The starting design is a helical minibinder of 94 residues, modelled against Immunity protein 51 from Prevotella.

Starting design: SSPEEKYAALKAGFDEALGLFVELKAKGELTEKNKKILQDMIDGLKVRVDSILNQMRAMTEEELNQLDDPEALRRDVILVWFKLEAIKQYIAQQ

Target: MDTKHFKSKIAPFFWVNHEDLFSVCLSTGEYKQELFETREEEGFEGNGYDWCALAKAFLKEYMPELKATIHHDPEAGMYCAYATDADALRDFILKFREICDNDSLIKDLFLRVEIE

Predicted structure:
């Protein structure tokens, strides 16, 4: 998969790298906000910490082998995941984005997400 | 690169992102929601940048090299750089 196709497939997440560290980032508050609104009364706001909780649930269920490899660095307005293994990070974000785009799968996964 | 060079690069990146935000705000191109999102991101990163810069200024190169986990500080600098790139890309799409 070439770089242009990869970047298109993971949008609105975007890829950055510097030295030996690789990252995918998302500015929160727009993409899939309606998902987080379904549990707003429980305190979900769709912020970077909520996205981190969703991503950790995704890793646990769909890619548990990558749980120790993919690290998270969320902010209130931004979700960020990073790794020193670029192939692992690419595999993670392609599948995570795919699952996010599947309404029934992402809604089912979100039922099991706990607030951090 | 030296601690001073990393400090200068980090500070320059933050100033650039802040400058872009100020320009877009002045042109009236941002919705009130997007102004708040960007302001919250910039405010959070300012605290983190200041913390990193204060740590770097307080330490000599020898002290930095003697840290139990010297990669942790380097990693924090790179992670902030990633967030600044994210802000710049978000601004460019508005």
């Amino acid at each position: 998969m070439d770089t242009k196709h990869f970047k298109s497939k993971i949008a609105p997440f975007f890829w950055v790298n510097h030295e030996d560290l690789f990252s995918v980032c998302l500015s929160t508050g727009e993409y899939k906000q309606e998902l987080f609104e379904t549990r707003e009364e429980e305190g979900f706001e769709g912020n970077g910490y909520d996205w981190c909780a969703l991503a950790k649930a995704f890793l646990k269920e769909y890619m548990p082998e990558l749980k120790a490899t993919i690290h998270h660095d969320p902010e209130a307005g931004m979700y960020c995941a990073y790794a020193t293994d670029a192939d692992a990070l690419r595999d993670f974000i392609l599948k995570f984005r795919e699952i996010c785009d599947n309404d029934s799968l992402i809604k089912d996964l979100f039922l099991r997400v706990e607030i951090e | 690169s030296s601690p001073e060079e990393k400090y200068a690069a980090l500070k320059a990146g933050f100033d650039e992102a802040l400058g872009l935000f100020v320009e877009l705000k002045a042109k009236g191109e941002l919705t009130e929601k997007n102004k708040k999102i960007l302001q919250d991101m910039i405010d959070g990163l300012k605290v983190r940048v200041d913390s990193i810069l204060n740590q770097m200024r307080a330490m000599t190169e020898e002290e930095l090299n003697q840290l139990d986990d010297p990669e942790a500080l380097r990693r924090d600098v790179i992670l902030v750089w990633f967030k600044l790139e994210a802000i710049k890309q978000y601004i460019a799409q508005q």

Binder helix 4 lies across the target's strands, with Ile78, Trp81 and Phe82 around target His18, and Ala86 and Gln89 against target Phe14. Basic side chains face two acidic loops: binder Arg74 pairs with target Glu19 and Asp20, and binder Lys83 and Arg48 with target Asp73 and Glu75. All structures, and all gains or losses in binding, are computed rather than measured.

## Mutant 1: position 86

With alanine 86 to isoleucine, predicted binding deteriorates sharply. Alanine rests against target Phe14, whereas the mutant cannot be placed reliably on the target. A branched side chain may be too bulky here, though there are no contacts to confirm it. Alanine stays.

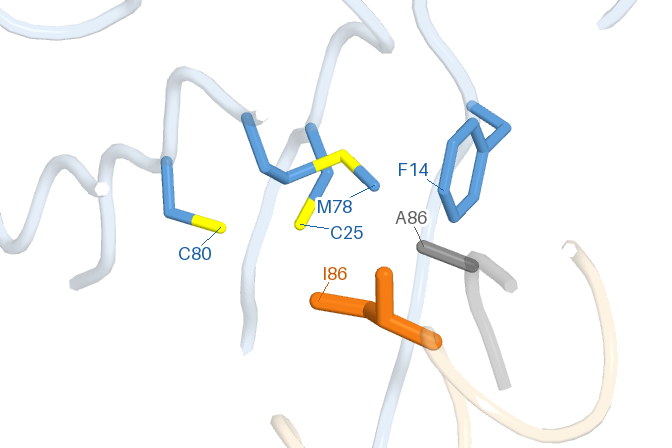
Alanine 86 to isoleucine, with the old side chain gray, the new one orange, and target Phe14, Cys25, Met78 and Cys80 blue. These views use one predicted model apiece and draw its polar contacts as dashes; a bond that most other predictions lack is treated as absent in the text.

## Mutant 2: position 74

Arginine 74 to glutamate reduces modelled target engagement. The salt bridges to target Glu19 and Asp20 disappear, and glutamate finds no lasting partner, probably because this acidic loop repels it. The mutation is dropped.

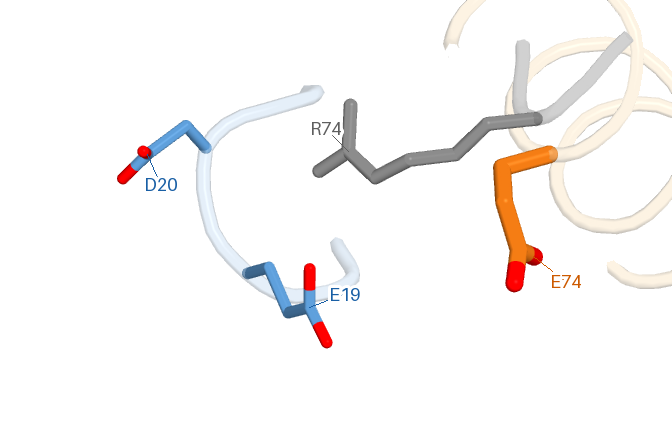
Arginine 74 to glutamate, beside target Glu19 and Asp20.

## Mutant 3: position 82

Applied to the working design, phenylalanine 82 to asparagine is predicted to favor binding. The ring lay against target Val16 to His18 and Leu21 to Ser23. Asparagine keeps part of that packing and hydrogen-bonds to target Ser23 and the backbone of His18 and Leu21. Its amide seems to satisfy polar groups that a ring can only cover. Asn82 enters the working design.

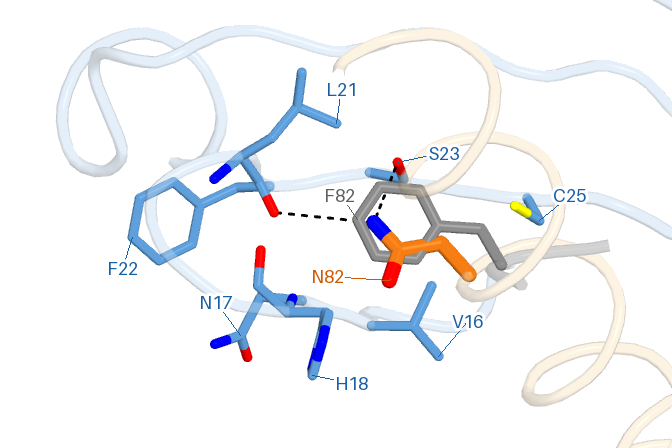
Phenylalanine 82 to asparagine, among target Val16, Asn17, His18, Leu21 and Ser23.

## Mutant 4: position 6

For lysine 6 to arginine, computed binding shows essentially no change. On helix 1, lysine has no consistent target partner, while arginine forms a salt bridge with target Glu19. An extra charge pair need not bring a gain, and lysine stays.

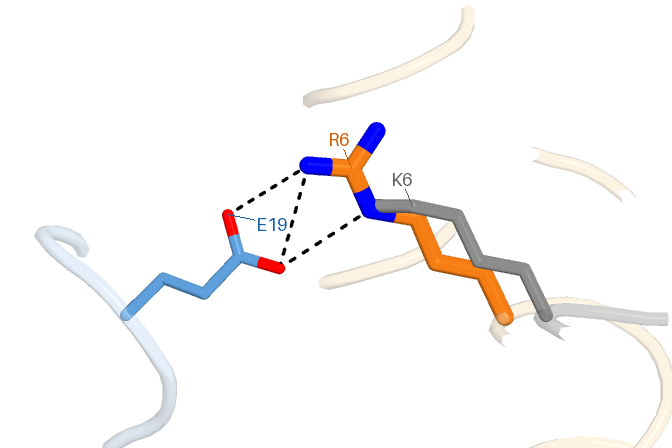
Lysine 6 to arginine, with target Glu19.

## Mutant 5: position 83

With lysine 83 to isoleucine, predicted binding falls far below that of the working design. Lysine forms salt bridges with target Asp73 and Glu75 and hydrogen-bonds to the Asp73 backbone. Isoleucine retains only the packing against target Met78 and Cys80, suggesting that the charged tip matters. Lysine is kept.

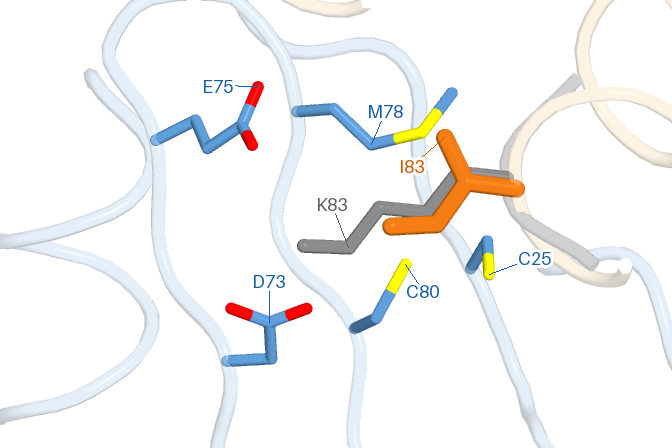
Lysine 83 to isoleucine, near target Asp73, Glu75, Met78 and Cys80.

## Mutant 6: position 83

Lysine 83 to phenylalanine greatly reduces modelled engagement. The ring touches target Glu75 and Met78 but supplies neither the salt bridges nor the backbone hydrogen bond. A larger hydrophobic surface apparently cannot replace them, so Lys83 remains.

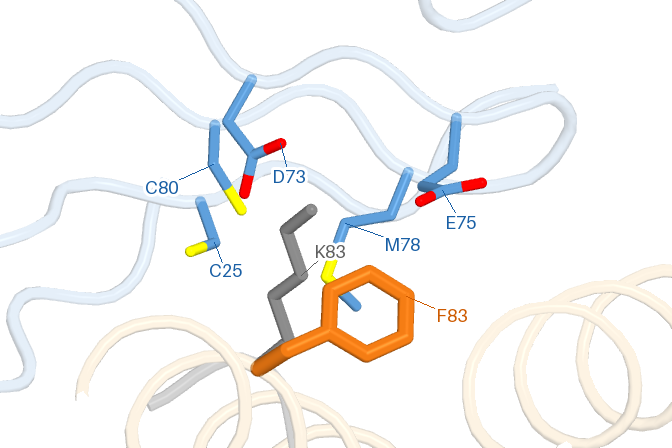
Lysine 83 to phenylalanine, near target Asp73, Glu75, Met78 and Cys80.

## Mutant 7: position 82

In the working design, asparagine 82 to leucine is predicted to disfavor binding. Leucine is similar in size and meets the same target residues, but makes no hydrogen bonds to His18, Leu21 or Ser23. This points to polarity, beyond compactness, as asparagine's advantage. Asn82 is retained.

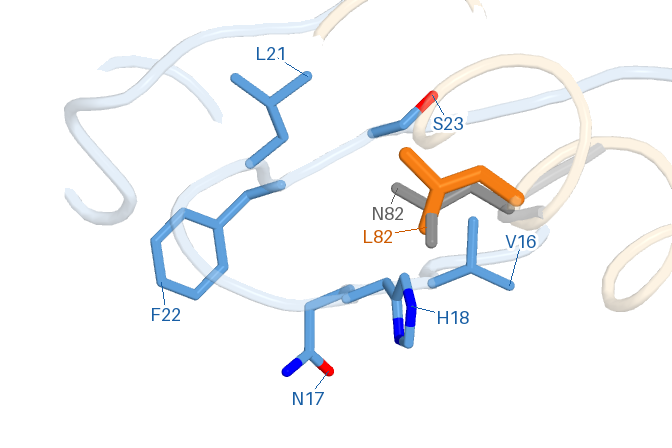
Asparagine 82 to leucine, among target Val16, Asn17, His18, Leu21 and Ser23.

## Mutant 8: position 81

For tryptophan 81 to asparagine, the computed change in binding is a large decrease. Both side chains touch target His18, but binder Ile78 now loses that histidine, and binder Arg75 leaves target Leu21 and Tyr82. The broad indole may help seat this stretch of helix, and it stays.

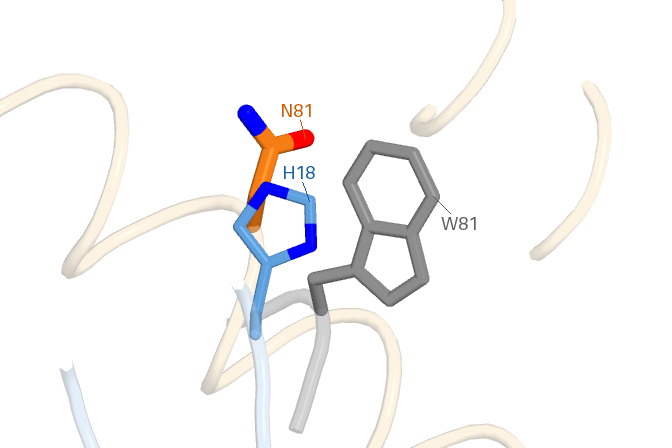
Tryptophan 81 to asparagine, beside target His18.

## Mutant 9: position 79

With leucine 79 to glutamine, predicted binding deteriorates severely. Leucine lies against target Leu21, Asp73 and Tyr82. Glutamine gains hydrogen bonds to target Ser23 and Asp73 but gives up Leu21, and binder Arg75 also loses its packing. The new bonds probably fail to repay the cost of taking an amide out of water. Leucine is kept.

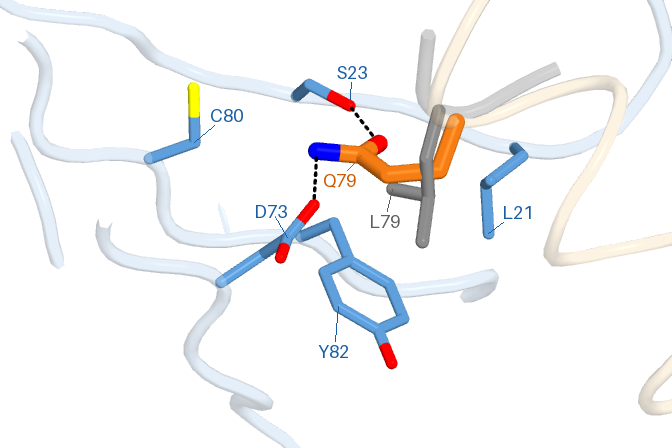
Leucine 79 to glutamine, with target Leu21, Ser23, Asp73 and Tyr82.

## Mutant 10: position 48

Arginine 48 to tyrosine lowers modelled engagement. Arginine reaches from helix 2 to pair with target Asp73 and Glu75, while tyrosine makes no stable contact. Binder Lys83 also loses its backbone hydrogen bond, so the two basic residues may hold this loop together. Arg48 remains.

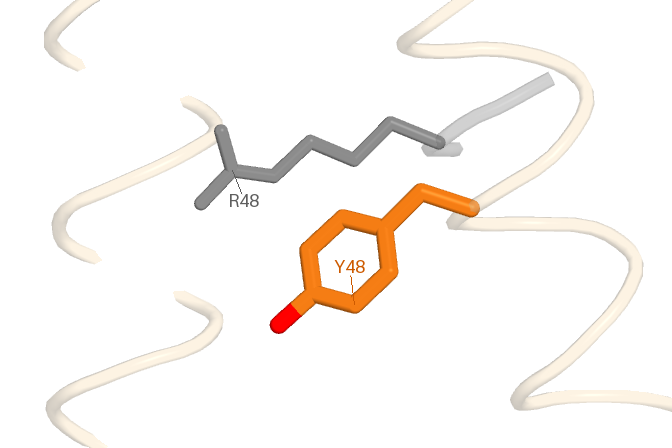
Arginine 48 to tyrosine, with the old binder overlaid on the new pose and no target residue near enough to draw.

## Mutant 11: position 33

Applied to the working design, lysine 33 to arginine is roughly neutral for predicted binding. Lysine only grazes target Gly29 and Gln33. Arginine settles against Gln33 and hydrogen-bonds to the backbone of target Glu45. The contacts do not explain the lack of gain, and the mutation is set aside.

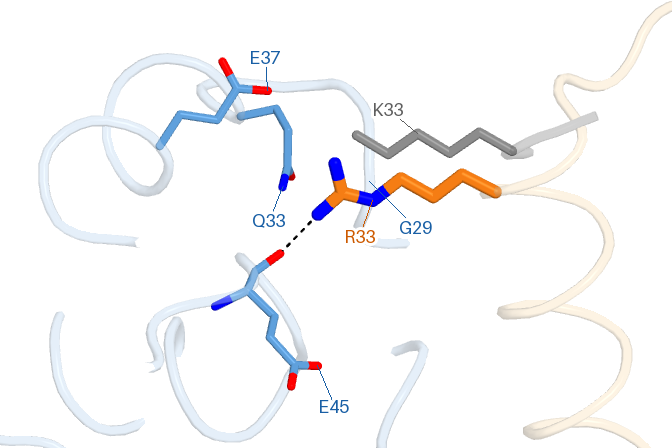
Lysine 33 to arginine, near target Gly29, Gln33, Glu37 and Glu45.

## Mutant 12: position 78

For isoleucine 78 to lysine, computed binding increases. Lysine preserves the packing against target His18, Glu19 and Leu21 and adds salt bridges to Glu19 and Asp20, while binder Arg74 loses its own bridges to that pair. The benefit plausibly comes from one side chain supplying both packing and charge. Lys78 joins Asn82 in the working design.

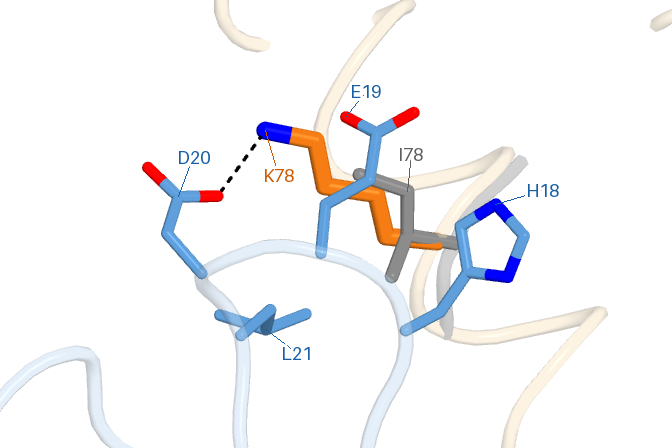
Isoleucine 78 to lysine, with target His18, Glu19, Asp20 and Leu21.

## Mutant 13: position 82

With asparagine 82 to methionine, predicted binding drops steeply. In the working design, asparagine now hydrogen-bonds to the backbone of target Asn17 as well as His18 and Leu21, and to Ser23. Methionine covers this patch without those bonds, again suggesting that packing alone serves it less well. Asn82 stays.

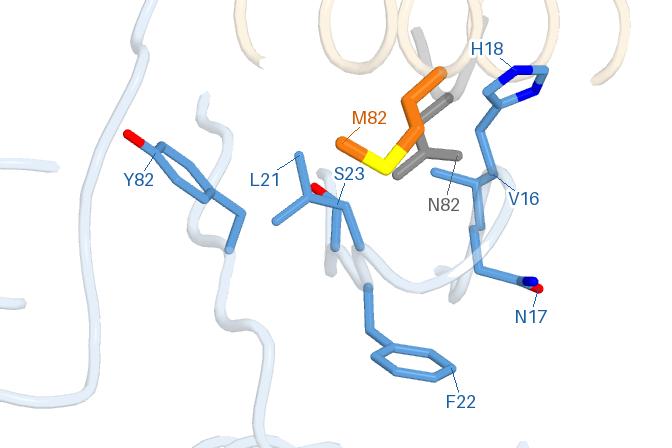
Asparagine 82 to methionine, among target Asn17, His18, Leu21, Phe22 and Ser23.

## Mutant 14: position 45

Leucine 45 to phenylalanine weakens modelled engagement. Either side chain on helix 2 merely brushes target Glu75, and binder Arg75 even regains contact with target Leu21. The contacts leave the decline unexplained, and leucine is retained.

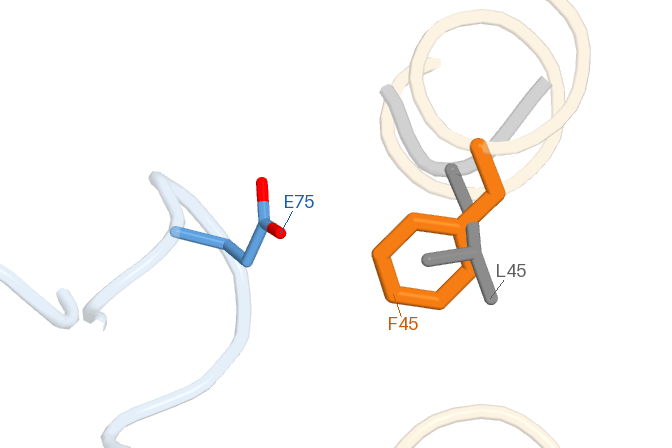
Leucine 45 to phenylalanine, beside target Glu75.

## Mutant 15: position 81

In the working design, tryptophan 81 to arginine is predicted to disfavor binding strongly. Arginine still meets target His18 and adds a salt bridge to Glu19. However, binder Lys78, Arg75 and Met41 lose their packing against target His18, Tyr82 and Gly77, respectively. As with asparagine here, removing the indole seems to unsettle other contacts. Trp81 remains.

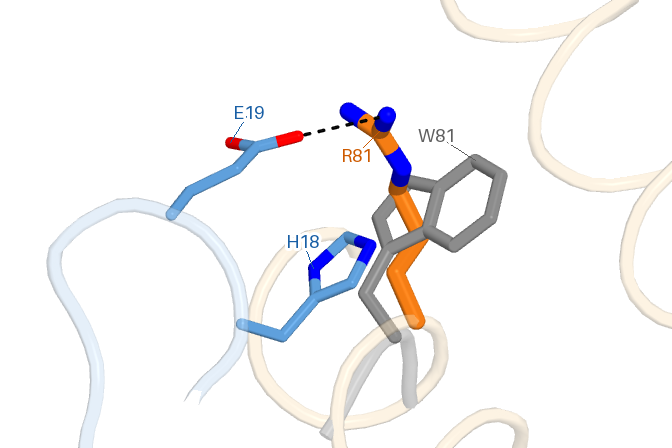
Tryptophan 81 to arginine near target His18 and Glu19, with the old binder overlaid on the new pose.

## Mutant 16: position 79

For leucine 79 to phenylalanine, computed binding shows a large decrease. The ring keeps target Asp73 and Tyr82 but loses Leu21, and binder Arg48 no longer pairs with target Glu75. Together with the glutamine result, this suggests that both leucine's shape and its nonpolar character suit the site. Leu79 stays.

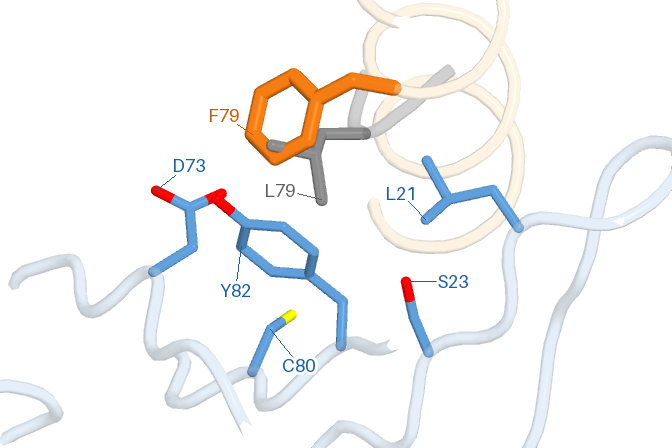
Leucine 79 to phenylalanine, with target Leu21, Ser23, Asp73 and Tyr82.

## The final design

The best design carries phenylalanine 82 to asparagine and isoleucine 78 to lysine. Its interface is modelled with confidence, and it is predicted to bind far better than the start.

Final design: SSPEEKYAALKAGFDEALGLFVELKAKGELTEKNKKILQDMIDGLKVRVDSILNQMRAMTEEELNQLDDPEALRRDVKLVWNKLEAIKQYIAQQ

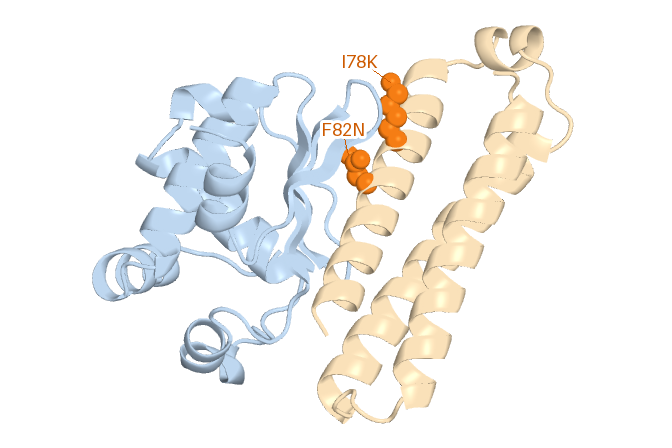
The final complex, with the target pale blue, the binder pale orange, and binder Lys78 and Asn82 as orange spheres.

The predictions favor an interface carried by helix 4, with asparagine at binder position 82 to hydrogen-bond with the target's strand backbone and Ser23. They also favor positive charge at both acidic loops: binder Lys78 facing target Glu19 and Asp20, and binder Lys83 and Arg48 facing target Asp73 and Glu75. Among the packing residues tried, the preferred ones are binder Leu79 against target Leu21 and Tyr82, a broad Trp81 against target His18, and a small Ala86 against target Phe14.

The predictions argue against hydrophobic side chains at binder positions 82 and 83, an acid at 74, aromatic replacements at 45, 48 and 79, and branched bulk at 86. New polar contacts are no guarantee of a predicted gain: they add nothing evident at 6 and 33, and at 79 and 81 they come with lost packing and much poorer designs.